Interviewer: How does a nanobody grip a surface that mixes greasy side chains with charges of both signs? That is the problem at this site on an autophagy-related protein.

The target is: MKPASVGYPCVACFLKKRSAEAARIREKYPDRILVIVEKGEKSDIPTIDKKKYLVPADLTVGQFVYVIHKRIKLSAEKAIFIFVDNVLPPTGALMSAVYEEKKDDDGFLYVTYSGENTCGSP

The starting nanobody is: EVQLVESGGGVVQPGGSLRLSCVASRILLDDTIMAWYRQTPGNQRDWLATIVGEVLANYADSVKGRFTVSRDNAKNTVYLQMNSLRPEDTALYYCRDSTDDYWGQGTLVTVSS

In silico complex, binder last:
């Protein structure tokens, strides 16, 4: 994510601004976490129409996969997988635990979804 | 306007059971993240259980093994089966649509001899 497209603004200033936004949202909604969802591979899998989510802190990874599956309106027999840092998190893990461990410096957890259970191969 | 109405609360002896119901109007619950919470006076609401889809349920440690969340899409209703009730389970119980952030008004459960 590159908020400074024109080249000279301080990257630390943009990170501080995004971090402050994330902190404000977390203070206002303490039972939610900030997640950004992106499509991870080229396939027939639909592109999600909303990328930013306030995810309930008590949701497991498996429950969140279900939510994304329904959001992209994928037929029920087709599976999707989610990845954080190119690693498939355990389905029983809490999204809040994944968030605390893997959130970016800007305060957002970045999640990739794919129709395959691998991040692709070299 | 979306409404969630809890029912099934009441007075029960320790060790007893109750089943709470949460009926939704103006939304279909079959695609929602539904959760149960409880609250005692002067305290924050405590999360108890969340259900997604037909069978994907998750529970707080304090109620795991004693409480079961379920849903009946034909009746647009979510249930909380509470077994082996203890005096500390006395609280106002709320259902929540966590997808759209709606709350019910609560149903009172009192566990006492």

Designer: It has to cover nonpolar surface while giving nearby polar groups partners. The target presents Gln63, Tyr66, Val67 and Lys70 on a helix, Arg32, Leu54 and Pro56 on strands, and Asp31, Asp58, Leu59 and Thr60 in loops. Plausible as they may be, all structures and binding effects here are computed, not measured. Numbering is sequential along each chain, not an antibody scheme.

Interviewer: Each round mutates the parent, the best design so far. We begin with the binder's aspartate 31 to leucine, leucine 56 to glutamine and arginine 96 to tyrosine. Asp31 and Arg96 form salt bridges with the target's Lys70 and Asp31, respectively, while Leu56 lies against its Tyr66 and makes a backbone hydrogen bond to Gln63. Does this cost any binding?

Designer: Yes, a loss is predicted, and no reliable pose emerges. Removing two salt bridges is a plausible cause, but the mutations cannot be judged separately.

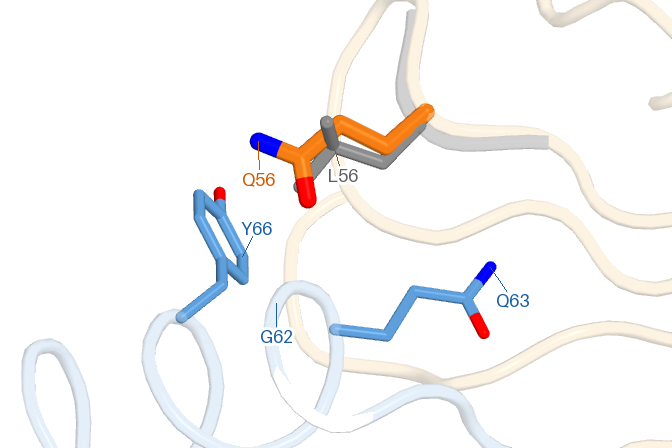
Leucine 56 to glutamine, overlaid on the parent's pose, with the old side chain gray, the new one orange, and target Gly62, Gln63 and Tyr66 blue. In every panel, a dashed line is a polar contact in that particular model; the discussion ignores those that don't recur across predictions.

Interviewer: Is valine 55 to arginine expected to increase affinity? This CDR2 valine has no lasting contact with the target.

Designer: Yes, an increase is expected, and this becomes the parent. The arginine finds no lasting partner either, so contacts don't explain the gain.

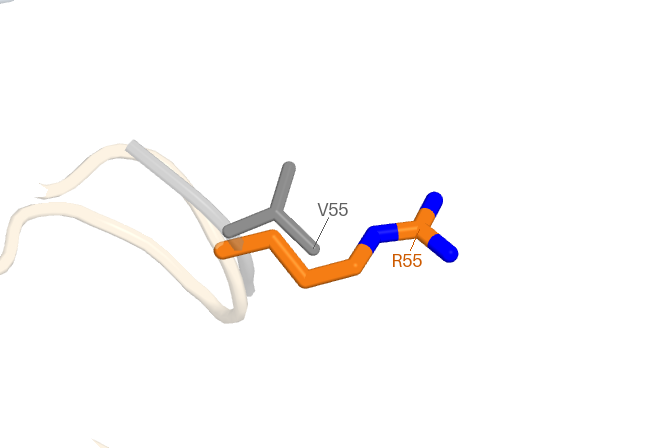
Valine 55 to arginine, with no target residue near enough to draw.

Interviewer: Also in CDR2, Val52 rests on the target's Gln63 and Tyr66, Gly53 grazes Tyr66, and Asn58 touches Thr60 and hydrogen bonds to the backbone of target Asp58. Tighter or looser after valine 52 to tryptophan, glycine 53 to proline and asparagine 58 to glutamine?

Designer: Much looser, by prediction, with no dependable pose. Added bulk, a stiffer turn or a displaced amide could each be responsible.

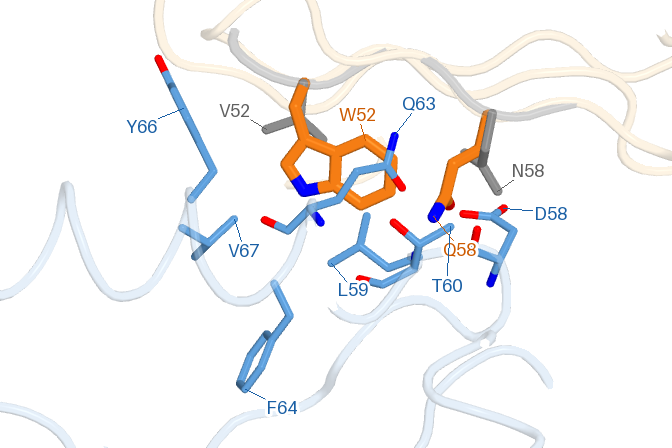
Valine 52 to tryptophan and asparagine 58 to glutamine, overlaid on the parent's pose near target Asp58, Thr60, Gln63 and Tyr66.

Interviewer: The binder's Ala57 only brushes the target's Gln63. Tell me whether alanine 57 to proline gains or loses affinity.

Designer: It loses predicted affinity. Proline keeps the same faint contact, so the cause may lie in how its ring constrains the CDR2 backbone.

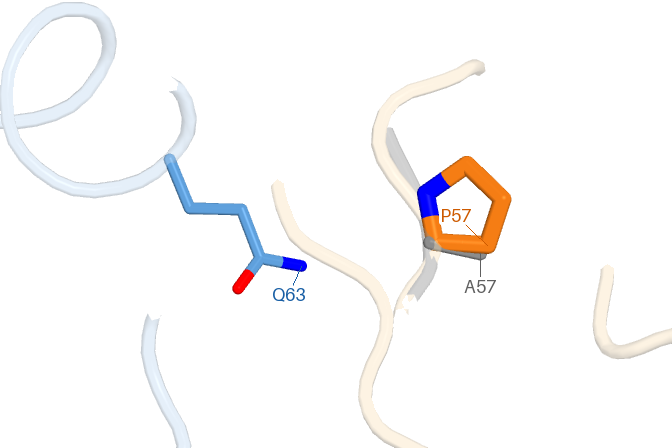
Alanine 57 to proline beside target Gln63.

Interviewer: In CDR3, Asp101 forms a salt bridge with the target's Arg32. Suppose someone swaps aspartate 101 to tyrosine. Is that an upgrade?

Designer: No, a large predicted downgrade, and the complex cannot be placed with confidence. This parent probably leans on that charge pair, which a neutral ring cannot supply.

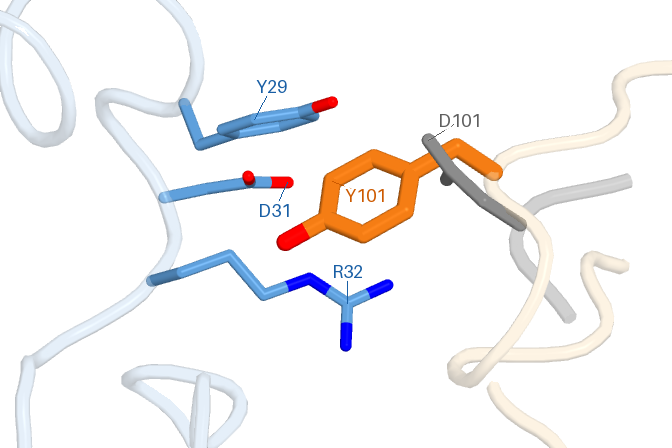
Aspartate 101 to tyrosine, overlaid on the parent's pose near target Tyr29, Asp31 and Arg32.

Interviewer: Now aspartate 31 to proline, arginine 55 to valine and serine 98 to aspartate. The binder's Asp31 pairs with target Lys70, Arg55 has no regular partner, and Ser98 makes a backbone hydrogen bond to target Arg32. Should binding hold, rise or fall?

Designer: It is likely to fall sharply, and the pose is uncertain. This removes a salt bridge and undoes a favorable mutation, though the new aspartate may share the blame.

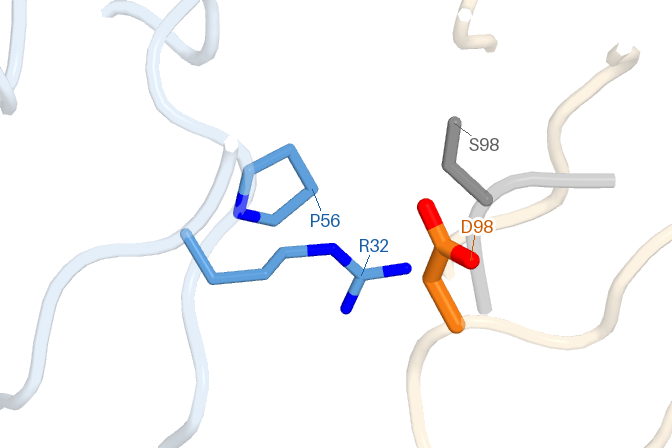
Serine 98 to aspartate near target Arg32 and Pro56.

Interviewer: Does asparagine 58 to phenylalanine cost us anything? Asn58 still sits against the target's Thr60, bonded to the backbone of its Asp58.

Designer: Yes, a great deal of predicted binding, and no convincing pose remains. Phenylalanine is bulkier and lacks the amide, which suggests this spot wants a compact hydrogen-bonding group.

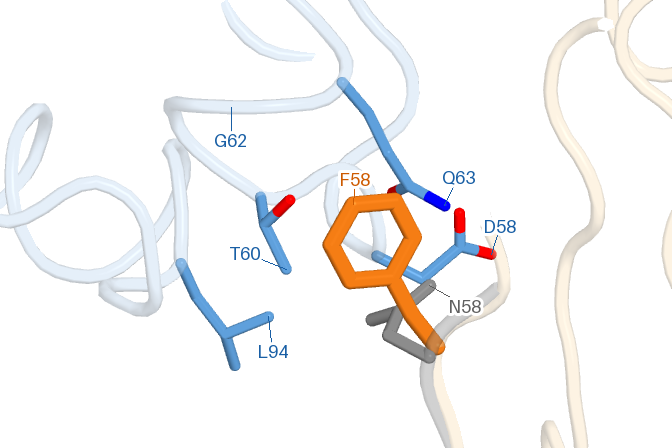
Asparagine 58 to phenylalanine, overlaid on the parent's pose near target Asp58, Thr60 and Gln63.

Interviewer: Are leucine 29 to proline, leucine 56 to isoleucine and serine 98 to histidine expected to raise affinity? Leu29, in CDR1, makes no persistent contact. Leu56 meets the target's Gln63 and Tyr66, and Ser98 has its backbone bond to Arg32.

Designer: Yes, a rise is expected, and all three enter the parent. Ile56 keeps the old contacts and also presses against Gln63. His98 adds a hydrogen bond to Arg32 and lies against it and target Pro56.

Pro29 stays out of contact but may reshape CDR1: the binder's Asp30 takes over the Lys70 salt bridge from its neighbor Asp31, and also touches and hydrogen bonds to Tyr66. This round cannot assign the credit.

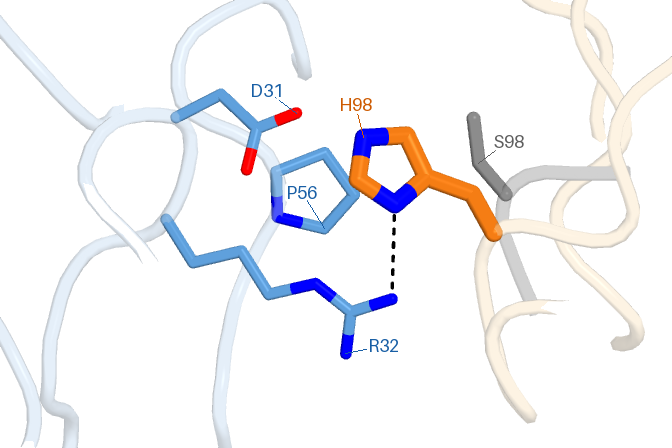
Serine 98 to histidine near target Asp31, Arg32 and Pro56.

Interviewer: The binder's Asp101 still pairs with target Arg32. Tighter or looser after aspartate 101 to tryptophan?

Designer: Far looser in the prediction. The tryptophan settles against the target's Tyr29, which apparently does not repay the lost salt bridge.

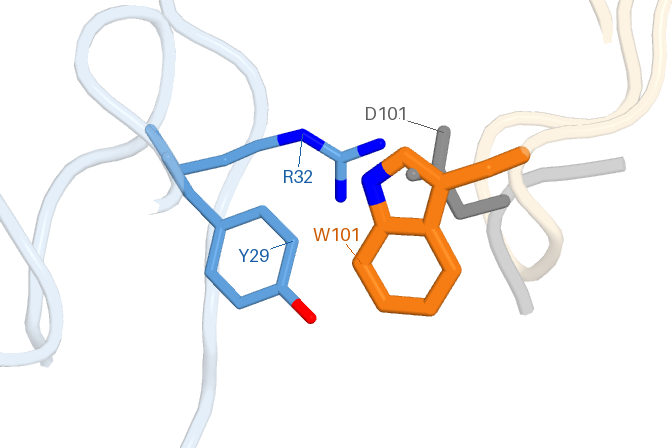
Aspartate 101 to tryptophan near target Tyr29 and Arg32.

Interviewer: Ile33, in CDR1, nestles against the target's Pro56, Leu59 and Val67. Does isoleucine 33 to leucine gain or lose affinity?

Designer: It is predicted to lose. Leucine keeps Pro56 and Leu59 but misses Val67. The two residues are equally large and similarly greasy, so the position of the branch probably matters.

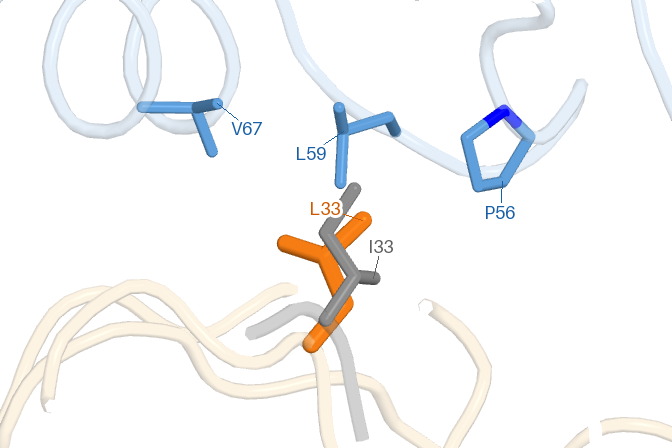
Isoleucine 33 to leucine among target Pro56, Leu59 and Val67.

Interviewer: Suppose we change aspartate 30 to threonine, aspartate 31 to threonine and isoleucine 33 to arginine. Asp30 engages the target's Tyr66 and Lys70, the binder's Asp31 leans on Lys70, and Ile33 covers that nonpolar patch. An upgrade?

Designer: No, a steep computed downgrade, without a trustworthy pose. Both acids near Lys70 disappear and a charge faces hydrocarbon. Either could be enough.

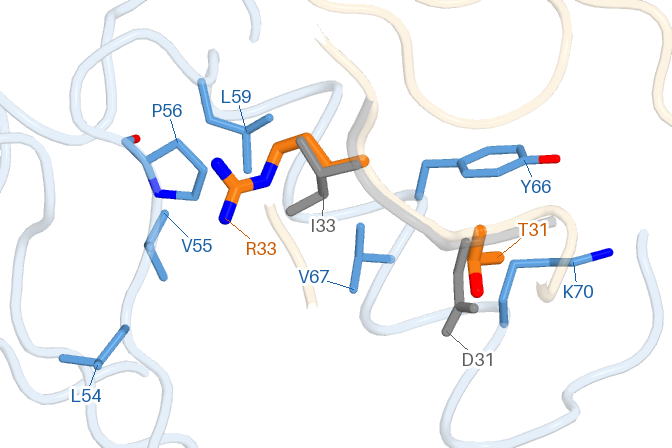
Isoleucine 33 to arginine and aspartate 31 to threonine, overlaid on the parent's pose near target Pro56, Leu59, Val67 and Lys70.

Interviewer: Take aspartate 31 to serine, glycine 53 to arginine and asparagine 58 to lysine. The old residues respectively lean on the target's Lys70, skim its Tyr66, and meet its Asp58 backbone and Thr60. Is binding kept, gained or lost?

Designer: Likely lost, by a wide margin, with the pose unresolved. Lysine might seem a match for target Asp58, but asparagine bonds to that residue's backbone, where geometry probably counts more than charge. The other two mutations may also hurt.

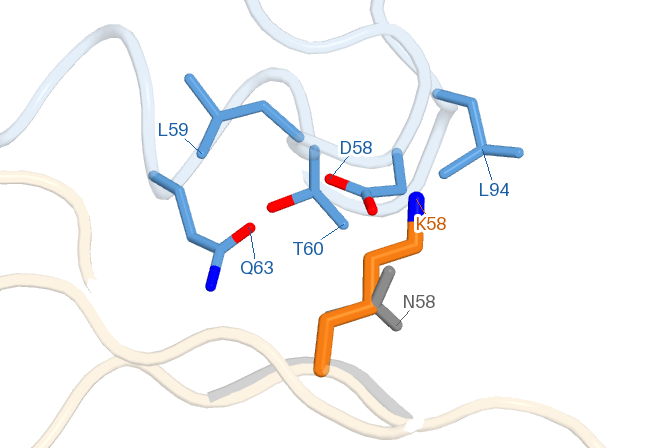
Asparagine 58 to lysine, overlaid on the parent's pose near target Asp58, Leu59 and Thr60.

Interviewer: His98 touches the target's Arg32 and Pro56 and hydrogen bonds to Arg32. Does taking histidine 98 to serine again cost binding?

Designer: No, it gains predicted binding and becomes the parent. Only the backbone bond to Arg32 survives, so the contacts don't explain the gain. It suggests the earlier improvement came from Pro29, Ile56 or both.

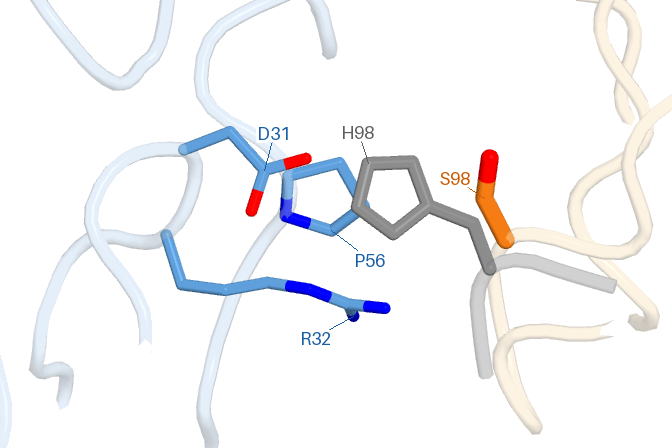
Histidine 98 to serine near target Asp31, Arg32 and Pro56.

Interviewer: In this parent, Asp101 makes only glancing contact with target Arg32. Is aspartate 101 to tryptophan expected to increase affinity here?

Designer: Yes, an increase is expected, and it is carried forward. The ring lies against the target's Arg32, Leu54 and Pro56, although Ser98 loses its backbone bond. The same mutation fares badly with His98 present. Now there is no salt bridge to sacrifice, and the smaller serine may leave room for the ring.

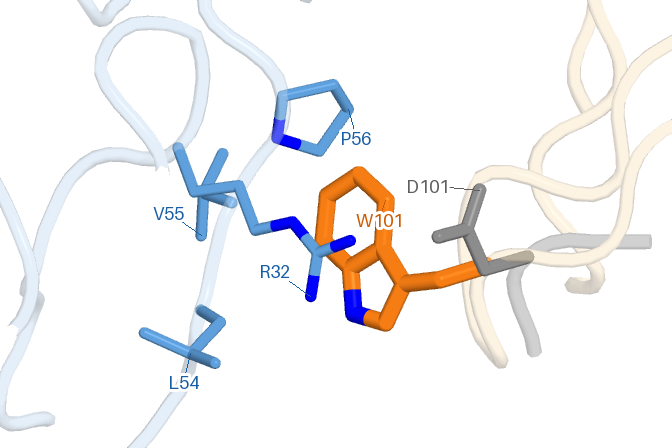
Aspartate 101 to tryptophan near target Arg32, Leu54, Val55 and Pro56.

Interviewer: Ile33 still contacts the target's Pro56, Leu59 and Val67. Tighter or looser with isoleucine 33 to arginine alone?

Designer: Much looser, as modelled, and no credible pose forms. Burying a charged group against nonpolar side chains probably costs more in lost hydration than it can recover.

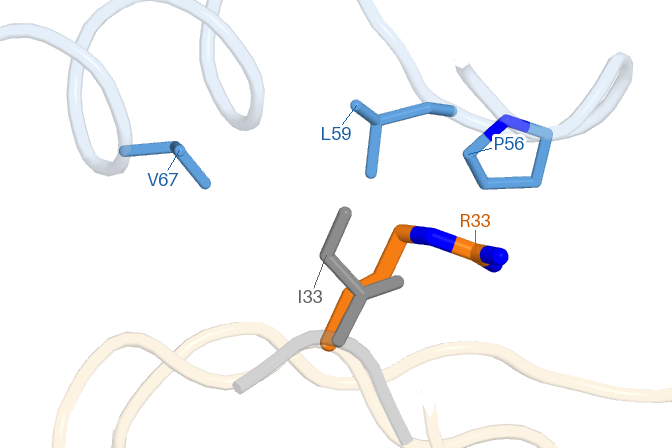
Isoleucine 33 to arginine, overlaid on the parent's pose among target Pro56, Leu59 and Val67.

Interviewer: Ala57 remains in light contact with target Gln63. Does alanine 57 to leucine gain or lose affinity?

Designer: It loses heavily in the prediction, leaving the pose in doubt. So faint a contact explains little, but with proline also unfavorable, CDR2 may need a small, unconstraining residue here.

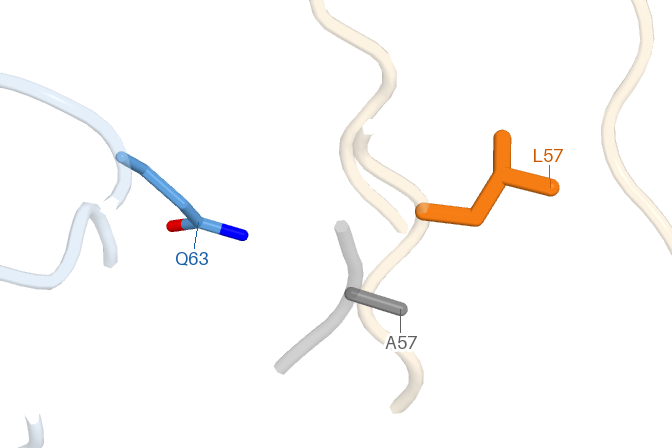
Alanine 57 to leucine beside target Gln63.

Interviewer: Which design comes out best overall?

Designer: The one combining leucine 29 to proline, valine 55 to arginine, leucine 56 to isoleucine and aspartate 101 to tryptophan. Its predicted binding is far better than the start's, with a confidently modelled interface.

Its sequence is: EVQLVESGGGVVQPGGSLRLSCVASRILPDDTIMAWYRQTPGNQRDWLATIVGERIANYADSVKGRFTVSRDNAKNTVYLQMNSLRPEDTALYYCRDSTDWYWGQGTLVTVSS

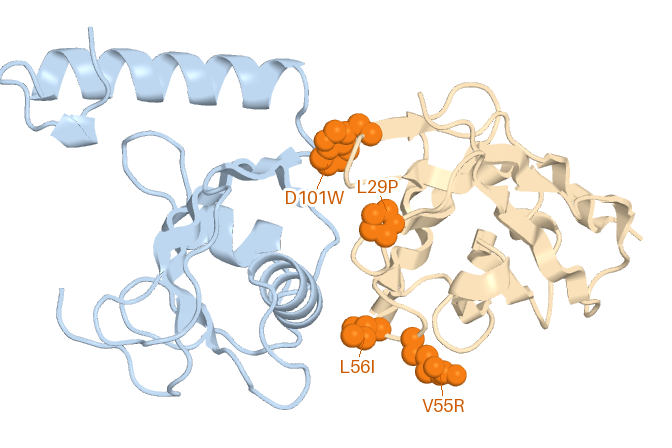
The final complex, with the target pale blue, the binder pale orange, and side chains that differ from the start as orange spheres.

Interviewer: So what does this target want from a binder?

Designer: The predictions favor isoleucine at binder position 33 against the target's Pro56, Leu59 and Val67, and asparagine at 58 for the backbone of target Asp58. They favor tryptophan at 101 over the target's Arg32, Leu54 and Pro56, provided serine rather than histidine sits at 98.

The best model also places the binder's branched Val52 and Ile56 against target Tyr66, its acidic Asp30 at Lys70, and its basic Arg96 at target Asp31, though none of these is tested alone. Pro29 and Arg55 are retained without steady contact.

The predictions argue against leucine or arginine at binder position 33, phenylalanine at 58, proline or leucine at 57, and giving up an intact salt bridge at 101 for an aromatic ring.